A site that mixes aromatic side chains with carboxylates poses a double problem: a binder must cover nonpolar surface while providing partners for the polar groups it takes out of water. The site studied here belonged to a membrane-binding protein from Acinetobacter. Every structure and binding outcome below was computed rather than measured.

The target sequence, possibly a single domain: MKTIPLLLSACLMSFTMVGCTSLQTTHSPSTTMATTEPVIAYFAPDAGEEACECGLVMDQGYSLTPVENGYFRKLLGRDKDGRFLVQDFYQNSRKKQSDPFWIKAPQGLNSFDSKYVDGEVVGYFENGKVSFKSTSQDQRSVGKTETYYSNGQLGLQEEYSDDQPIVQKVWYEDGKPAAELKLSPSEDYSILDSKVWDQQGNLIQDEQHAQEILDELYQKLNQ

The starting design, a 64-residue minibinder with three helices: MLTEEQKEFLEKLDEAVVKILKEGPFPYGGRSMIALIQFANRIRMAMKNKEAYEKFMKKFEKLR

Here is the predicted structure of the unmutated complex.
Amino acid sequence: MKTIPLLLSACLMSFTMVGCTSLQTTHSPSTTMATTEPVIAYFAPDAGEEACECGLVMDQGYSLTPVENGYFRKLLGRDKDGRFLVQDFYQNSRKKQSDPFWIKAPQGLNSFDSKYVDGEVVGYFENGKVSFKSTSQDQRSVGKTETYYSNGQLGLQEEYSDDQPIVQKVWYEDGKPAAELKLSPSEDYSILDSKVWDQQGNLIQDEQHAQEILDELYQKLNQ
Amino acid sequence: MLTEEQKEFLEKLDEAVVKILKEGPFPYGGRSMIALIQFANRIRMAMKNKEAYEKFMKKFEKLR
Repeated sequence: MKTIPLLLSACLMSFTMVGCTSLQTTHSPSTTMATTEPVIAYFAPDAGEEACECGLVMDQGYSLTPVENGYFRKLLGRDKDGRFLVQDFYQNSRKKQSDPFWIKAPQGLNSFDSKYVDGEVVGYFENGKVSFKSTSQDQRSVGKTETYYSNGQLGLQEEYSDDQPIVQKVWYEDGKPAAELKLSPSEDYSILDSKVWDQQGNLIQDEQHAQEILDELYQKLNQ
Repeated sequence: MLTEEQKEFLEKLDEAVVKILKEGPFPYGGRSMIALIQFANRIRMAMKNKEAYEKFMKKFEKLR
């Protein structure tokens, strides 16, 4: 009995005791905002989609409020090294847009910028099929990066190795090989070798025709 | 057969694109980097002859 009055006195000294009582007896959205996996960011649906025909991308940034047809990010936890474990979701369907992945700095929490990613990201189309897999280390792509068509077919693969050309392979939507390129990062991403096939498997000899095929495939993969 | 002015323009555009390819930023998944590499290659093709240059410039002017 005497301890109850003391708790009521502490409540009088701070309005937070009324708030604490509300936390104990209410399940309102405001009291559930302090969950173990809070939403920490919202993104526009066209974040990174304002690519011109030149391939430049303009970051639309994040929003403080939900965005229709956009994405939202949950914070799942942290590790000993201070990395942030996050996971992204489609705003409308609430399906995962990614598996959980690590962000190594607070600046990456409100961004899609791969600079802050540490390790693998697996992303998904809203239909639940894998959209991409990539791995980042020290602000660079490492290992394999894979990009898929919405039908689940692998459309592009790039292999990164230290001091080696990037090997890029491209497929048509039906899984037939379309291209194999070797690119030199040290020579400003110049093409060291290029093979392009039509859908019948014929090697395309004409450089302009091969470029037109690649442009069409990259445009489809960039959706 | 490109003029020196036309070559200089394409070279400066190529340098700008390469700077972005080296420095980023890029969203995850690599799609933006792929498109940008392809753009660099179109610039380099445009340097090869006047027909390619004119085709490139028609598309490029639509981006402005």

The first mutant changed Val18 to Glu and Tyr28 to Phe, and predicted binding fell sharply. In the first helix, Val18 had touched target Asp188, which a glutamate might repel. In the following loop, Tyr28 had nestled among target Phe101, Phe112 and Phe132 and hydrogen-bonded to Arg73, presumably through the hydroxyl that phenylalanine lacks. No reliable complex emerged, and either substitution could have been responsible.

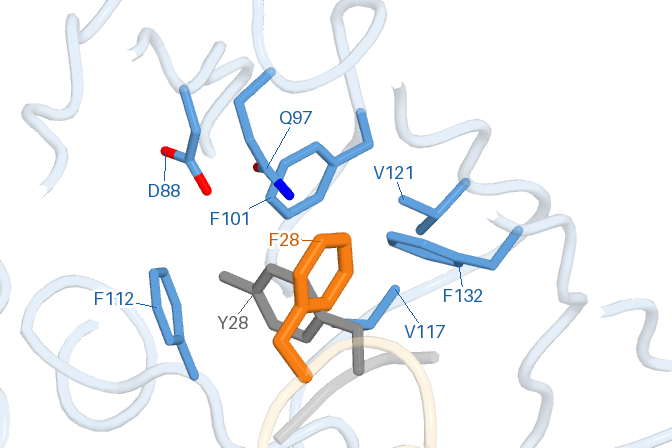
Tyr28 to Phe, with the old side chain gray, the new one orange, and target residues including Phe101, Phe112 and Phe132 blue. Only one of the repeated predictions is pictured each time, with dashes for its possible hydrogen bonds; only those that persist from model to model count as bonds in the text.

Introducing Arg31 to Leu and Arg44 to Asn in the second helix brought a decline in predicted binding. Arg31 had hydrogen-bonded to target Ser131 and the backbone of Tyr148 and Leu221, and Arg44 to the target backbone at Asp188 and Tyr189. Leucine's side chain cannot donate such bonds and asparagine may have been too short, though the mutant's placement was uncertain.

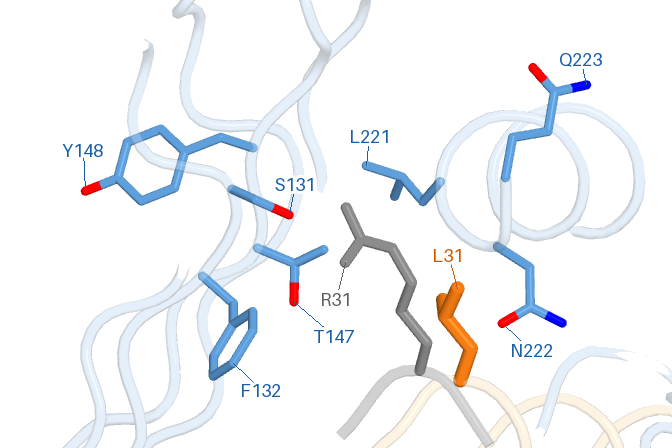
Arg31 to Leu, overlaid on the earlier pose near target Ser131, Tyr148 and Leu221.

Gln38 to Arg with Arg42 to Met, also in the second helix, was neutral for modelled binding. Methionine gave up the salt bridge to target Asp215, while Arg38 traded glutamine's hydrogen bonds to target Gln211 and Asp215 for salt bridges with Glu53 and Asp215. Moving the charge one helical turn apparently compensated, but the pair was not retained.

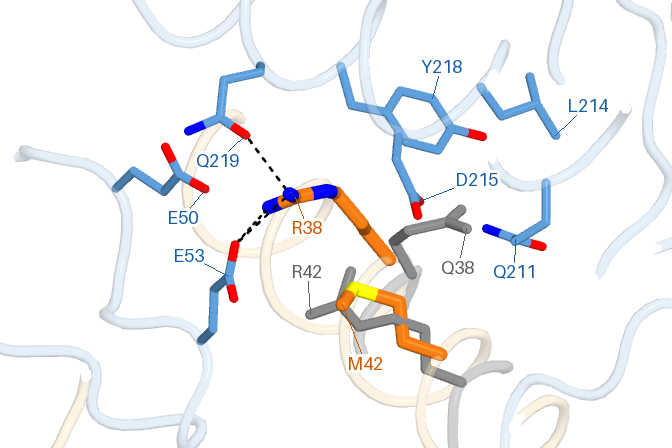
Gln38 to Arg and Arg42 to Met, with target Glu53, Gln211, Asp215 and Tyr218.

For Val18 to Thr, Gln38 to Arg and Lys50 to Pro, the prediction was impaired binding. No dependable pose showed what became of the contacts with target Asp188 and Asp215. Lys50 had lacked a steady partner, but proline could have disturbed the third helix. The starting sequence remained the working design.

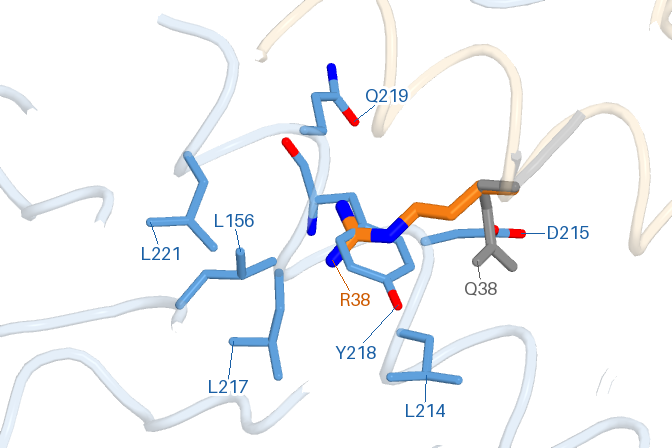
Gln38 to Arg, overlaid on the earlier pose near target Asp215 and Tyr218.

In the loop, Pro27 to Gly raised predicted binding. Proline had rested against target Val57, which glycine only grazed, and binder Tyr28 lost its backbone hydrogen bond with target Phe112. The contacts did not explain the gain, although a freer backbone may have relieved strain. This mutant became the working design.

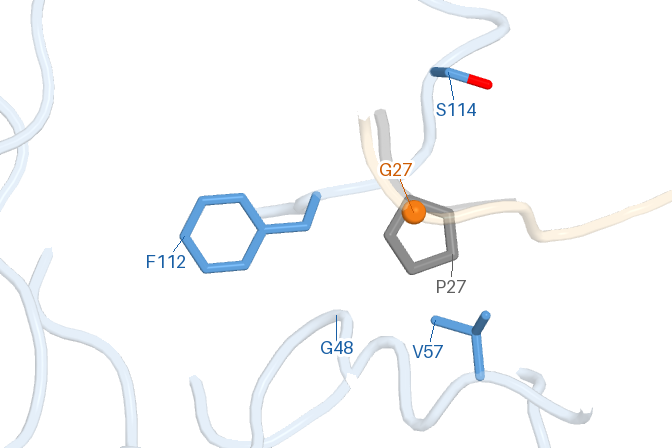
Pro27 to Gly, with target Gly48, Val57, Phe112 and Ser114.

Changing Ala40 to Phe produced a steep decline in predicted binding. This second-helix alanine had made no persistent target contact, and the mutant could not be placed with confidence. A bulky ring may have crowded the interface or the binder's own core.

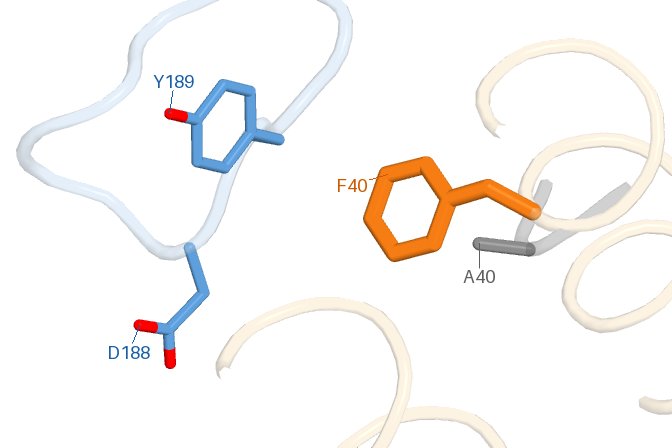
Ala40 to Phe, with target Asp188 and Tyr189.

Leu21 to Phe, Ile34 to Asn and Lys55 to Ile together proved a decisive winner for modelled binding. Phe21 kept leucine's contact with target Tyr189 and added Asp188. Asn34 still lay against target Leu156 and Tyr218, but its amide also hydrogen-bonded to Glu158 and Gln168, polar groups that isoleucine could not satisfy. Ile55 exchanged a salt bridge with target Glu212 for packing against Gln208. Elsewhere, binder Lys22 gained a salt bridge to target Glu187. The credit could not be divided, and all three substitutions were carried forward.

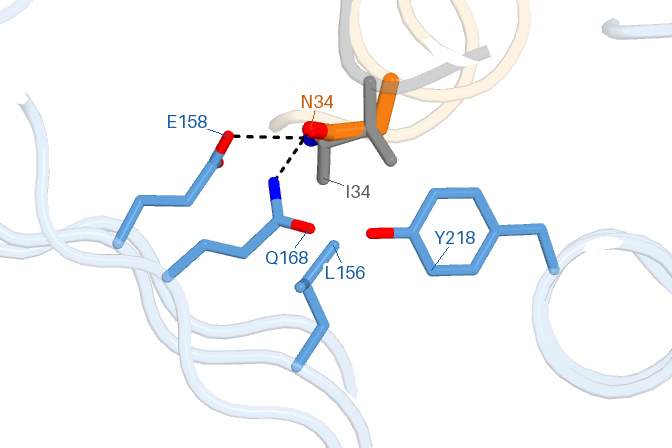
Ile34 to Asn, with target Leu156, Glu158, Gln168 and Tyr218.

With Gly30 to His and Glu61 to Phe, the expected result was severely impaired binding. Gly30, at the loop's end, had brushed target Thr145, Thr147 and Glu158, while Glu61 in the third helix had no stable target partner. Without a credible pose, the contacts offered no explanation, and neither substitution could be blamed alone.

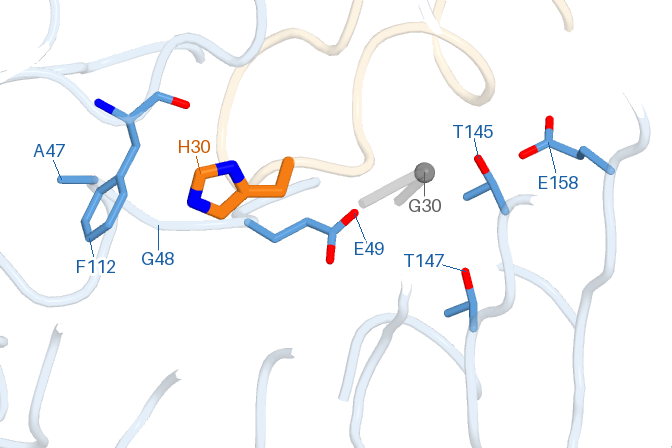
Gly30 to His, overlaid on the earlier pose near target Thr145, Thr147 and Glu158.

Gly30 to Asn with Arg42 to His greatly lowered predicted binding and left the complex ill defined. Arg42 had hydrogen-bonded to target Gln208 and paired with Asp215. Histidine, shorter and mostly uncharged, was probably a poor replacement, though the part played by Asn30 was unknown.

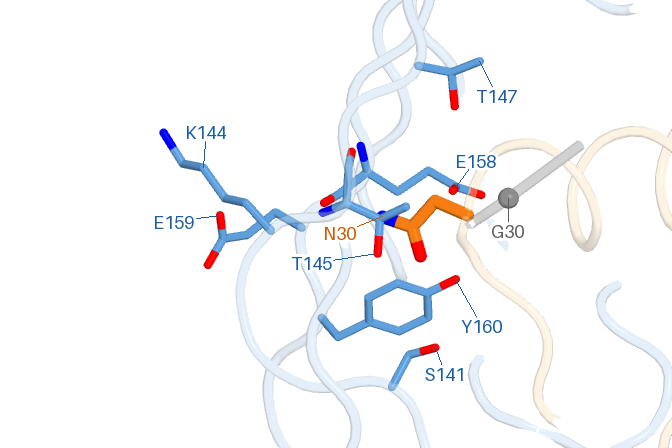
Gly30 to Asn, overlaid on the earlier pose near target Thr145, Glu158 and Tyr160.

Introducing Arg42 to Ser alone gave a large decline in computed binding, with no trustworthy pose. Serine offered neither the reach nor the charge to pair with target Asp215. Since methionine had been tolerated when Arg38 supplied that salt bridge, the likely requirement was a cation near this carboxylate.

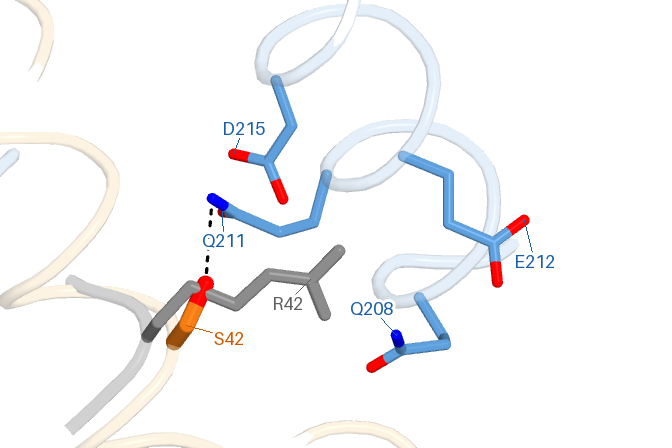
Arg42 to Ser, with target Gln208, Gln211, Glu212 and Asp215.

Gly29 to Asp was a heavy loser for predicted binding. The loop glycine's backbone had hydrogen-bonded to target Ser134, a role that passed to binder Tyr28, while the aspartate pressed against target Phe132. Holding a carboxylate against an aromatic ring probably cost hydration with little return.

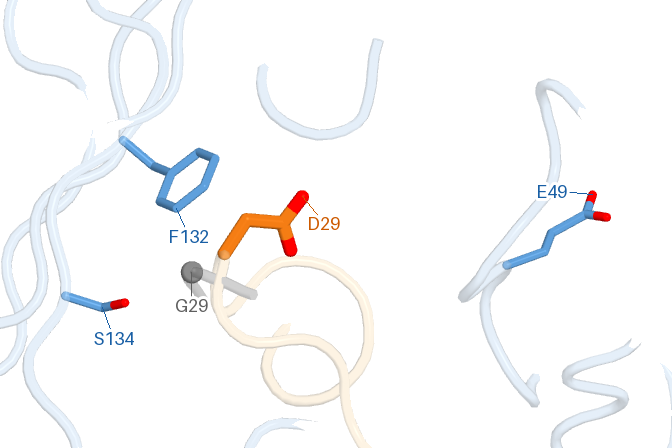
Gly29 to Asp, with target Glu49, Phe132 and Ser134.

For Pro25 to Thr with Gly29 to Met, the forecast was a major impairment. Thr25 hydrogen-bonded to target Asp113 but lacked proline's contacts with Phe15 and Gln60. Met29 lay against target Tyr71, Gln97, Phe112 and Phe132, and the binder shifted, breaking hydrogen bonds from Tyr28 to the target's Ser111 backbone and from Arg31 to target Ser131. Together with the aspartate result, this suggested little room for a side chain at position 29.

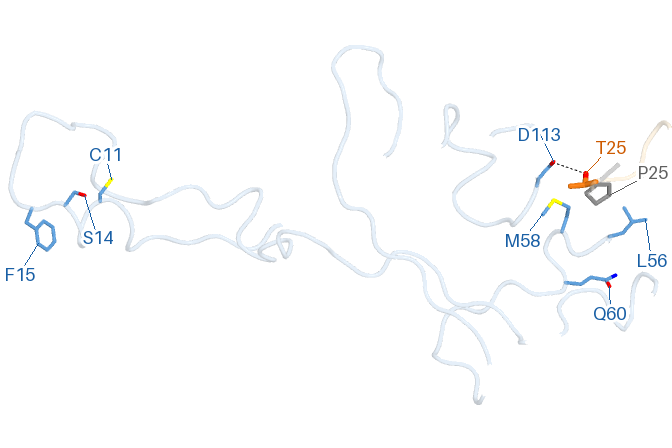
Pro25 to Thr, with target Phe15, Gln60 and Asp113.

Ile20 to Tyr with Met33 to Gln sharply lowered modelled binding. Where isoleucine had only skimmed the surface, Tyr20 packed against target Leu56 and hydrogen-bonded to the Val57 backbone. Gln33, however, scarcely reached target Tyr189, on which methionine had rested, and hydrogen bonds from binder Asn34 to target Glu158 and binder Arg42 to target Gln208 disappeared. These losses may have outweighed the new contacts.

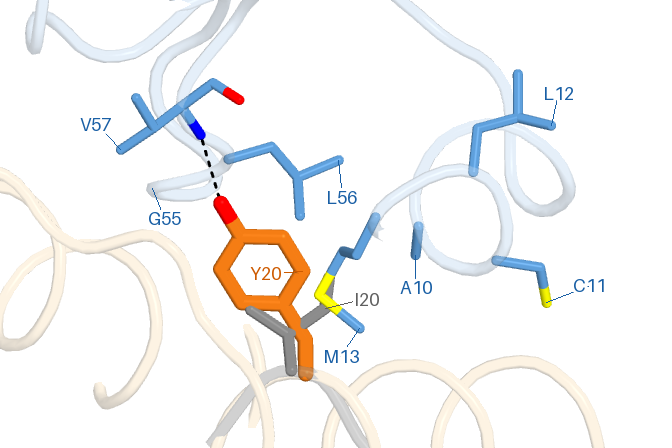
Ile20 to Tyr, with target Cys11, Leu12, Leu56 and Val57.

Introducing Pro25 to Asn and Gly30 to His yielded an improvement in predicted binding. Asn25 kept only proline's contact with target Asp113. His30 reached where glycine could not, packing against target Thr145 and hydrogen-bonding to Ser141, Glu158 and Tyr160, as suits a ring that can both donate and accept. Binder Phe26 lost a backbone bond to target Ser114, and Tyr28 replaced Gly29 as the partner of target Ser134. Histidine's earlier setback thus seemed to reflect its context, either the presence of Phe61 or the absence of Asn25. Both substitutions joined the working design.

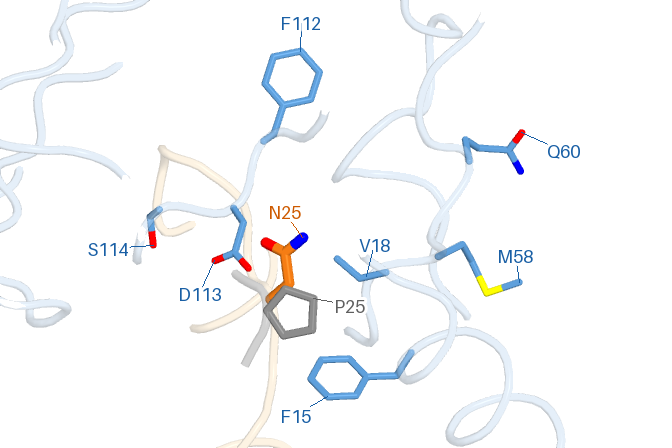
Pro25 to Asn, with target Phe15, Gln60 and Asp113.

Lys59 to Asn counted as neutral for predicted binding and was not kept. It removed a salt bridge between the third helix and target Glu212 without adding a lasting contact, so that ion pair apparently contributed little.

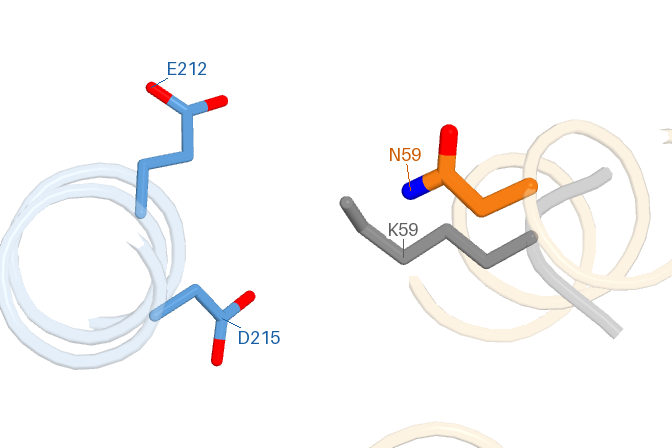
Lys59 to Asn, with target Glu212 and Asp215.

For Phe9 to Ile with Phe21 to Leu, both in the first helix, the prediction was impairment. Position 9 had no steady target contact in either form. Leu21 held target Tyr189 but lost Asp188, and binder Lys22 switched its salt bridge from target Glu187 to Asp188. The ring at position 21 probably fitted better, although Ile9 might have affected the binder's fold.

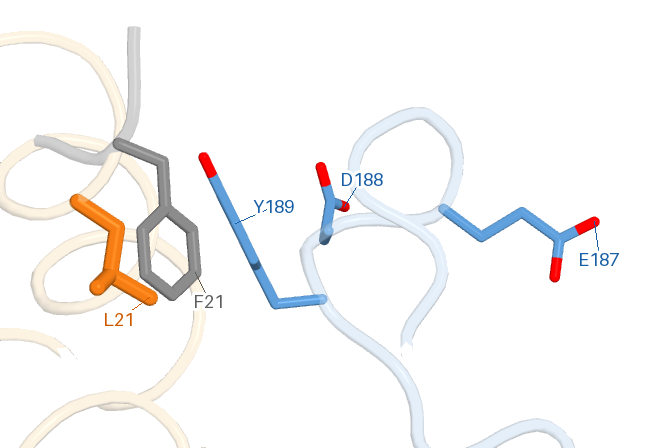
Phe21 to Leu, with target Glu187, Asp188 and Tyr189.

The best design overall, predicted to bind far better than the start, carried Phe21, Asn25, Gly27, His30, Asn34 and Ile55: MLTEEQKEFLEKLDEAVVKIFKEGNFGYGHRSMNALIQFANRIRMAMKNKEAYEIFMKKFEKLR

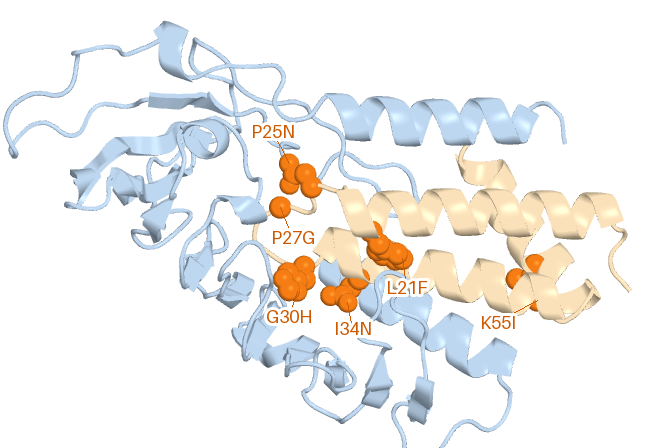
The final complex, with the target pale blue, the binder pale orange and the substituted side chains as orange spheres.

The predictions favored an interface carried mainly by the binder's loop and second helix. In the loop, that meant glycine at 27 and 29, with Tyr28 among the target's phenylalanines. Hydrogen-bonding side chains, His30 (alongside Asn25) and Asn34, suited the patch around target Glu158, while nonpolar Phe21 and Met33 suited the region of target Tyr189, although all these were tested only in combinations. The models also favored arginines at 31 and 44 to reach the target backbone, and a cation, at 42 or possibly 38, facing target Asp215. They disfavored removing that charge without replacement, adding bulk at binder positions 29 or 40 and, less certainly, taking the hydroxyl from Tyr28.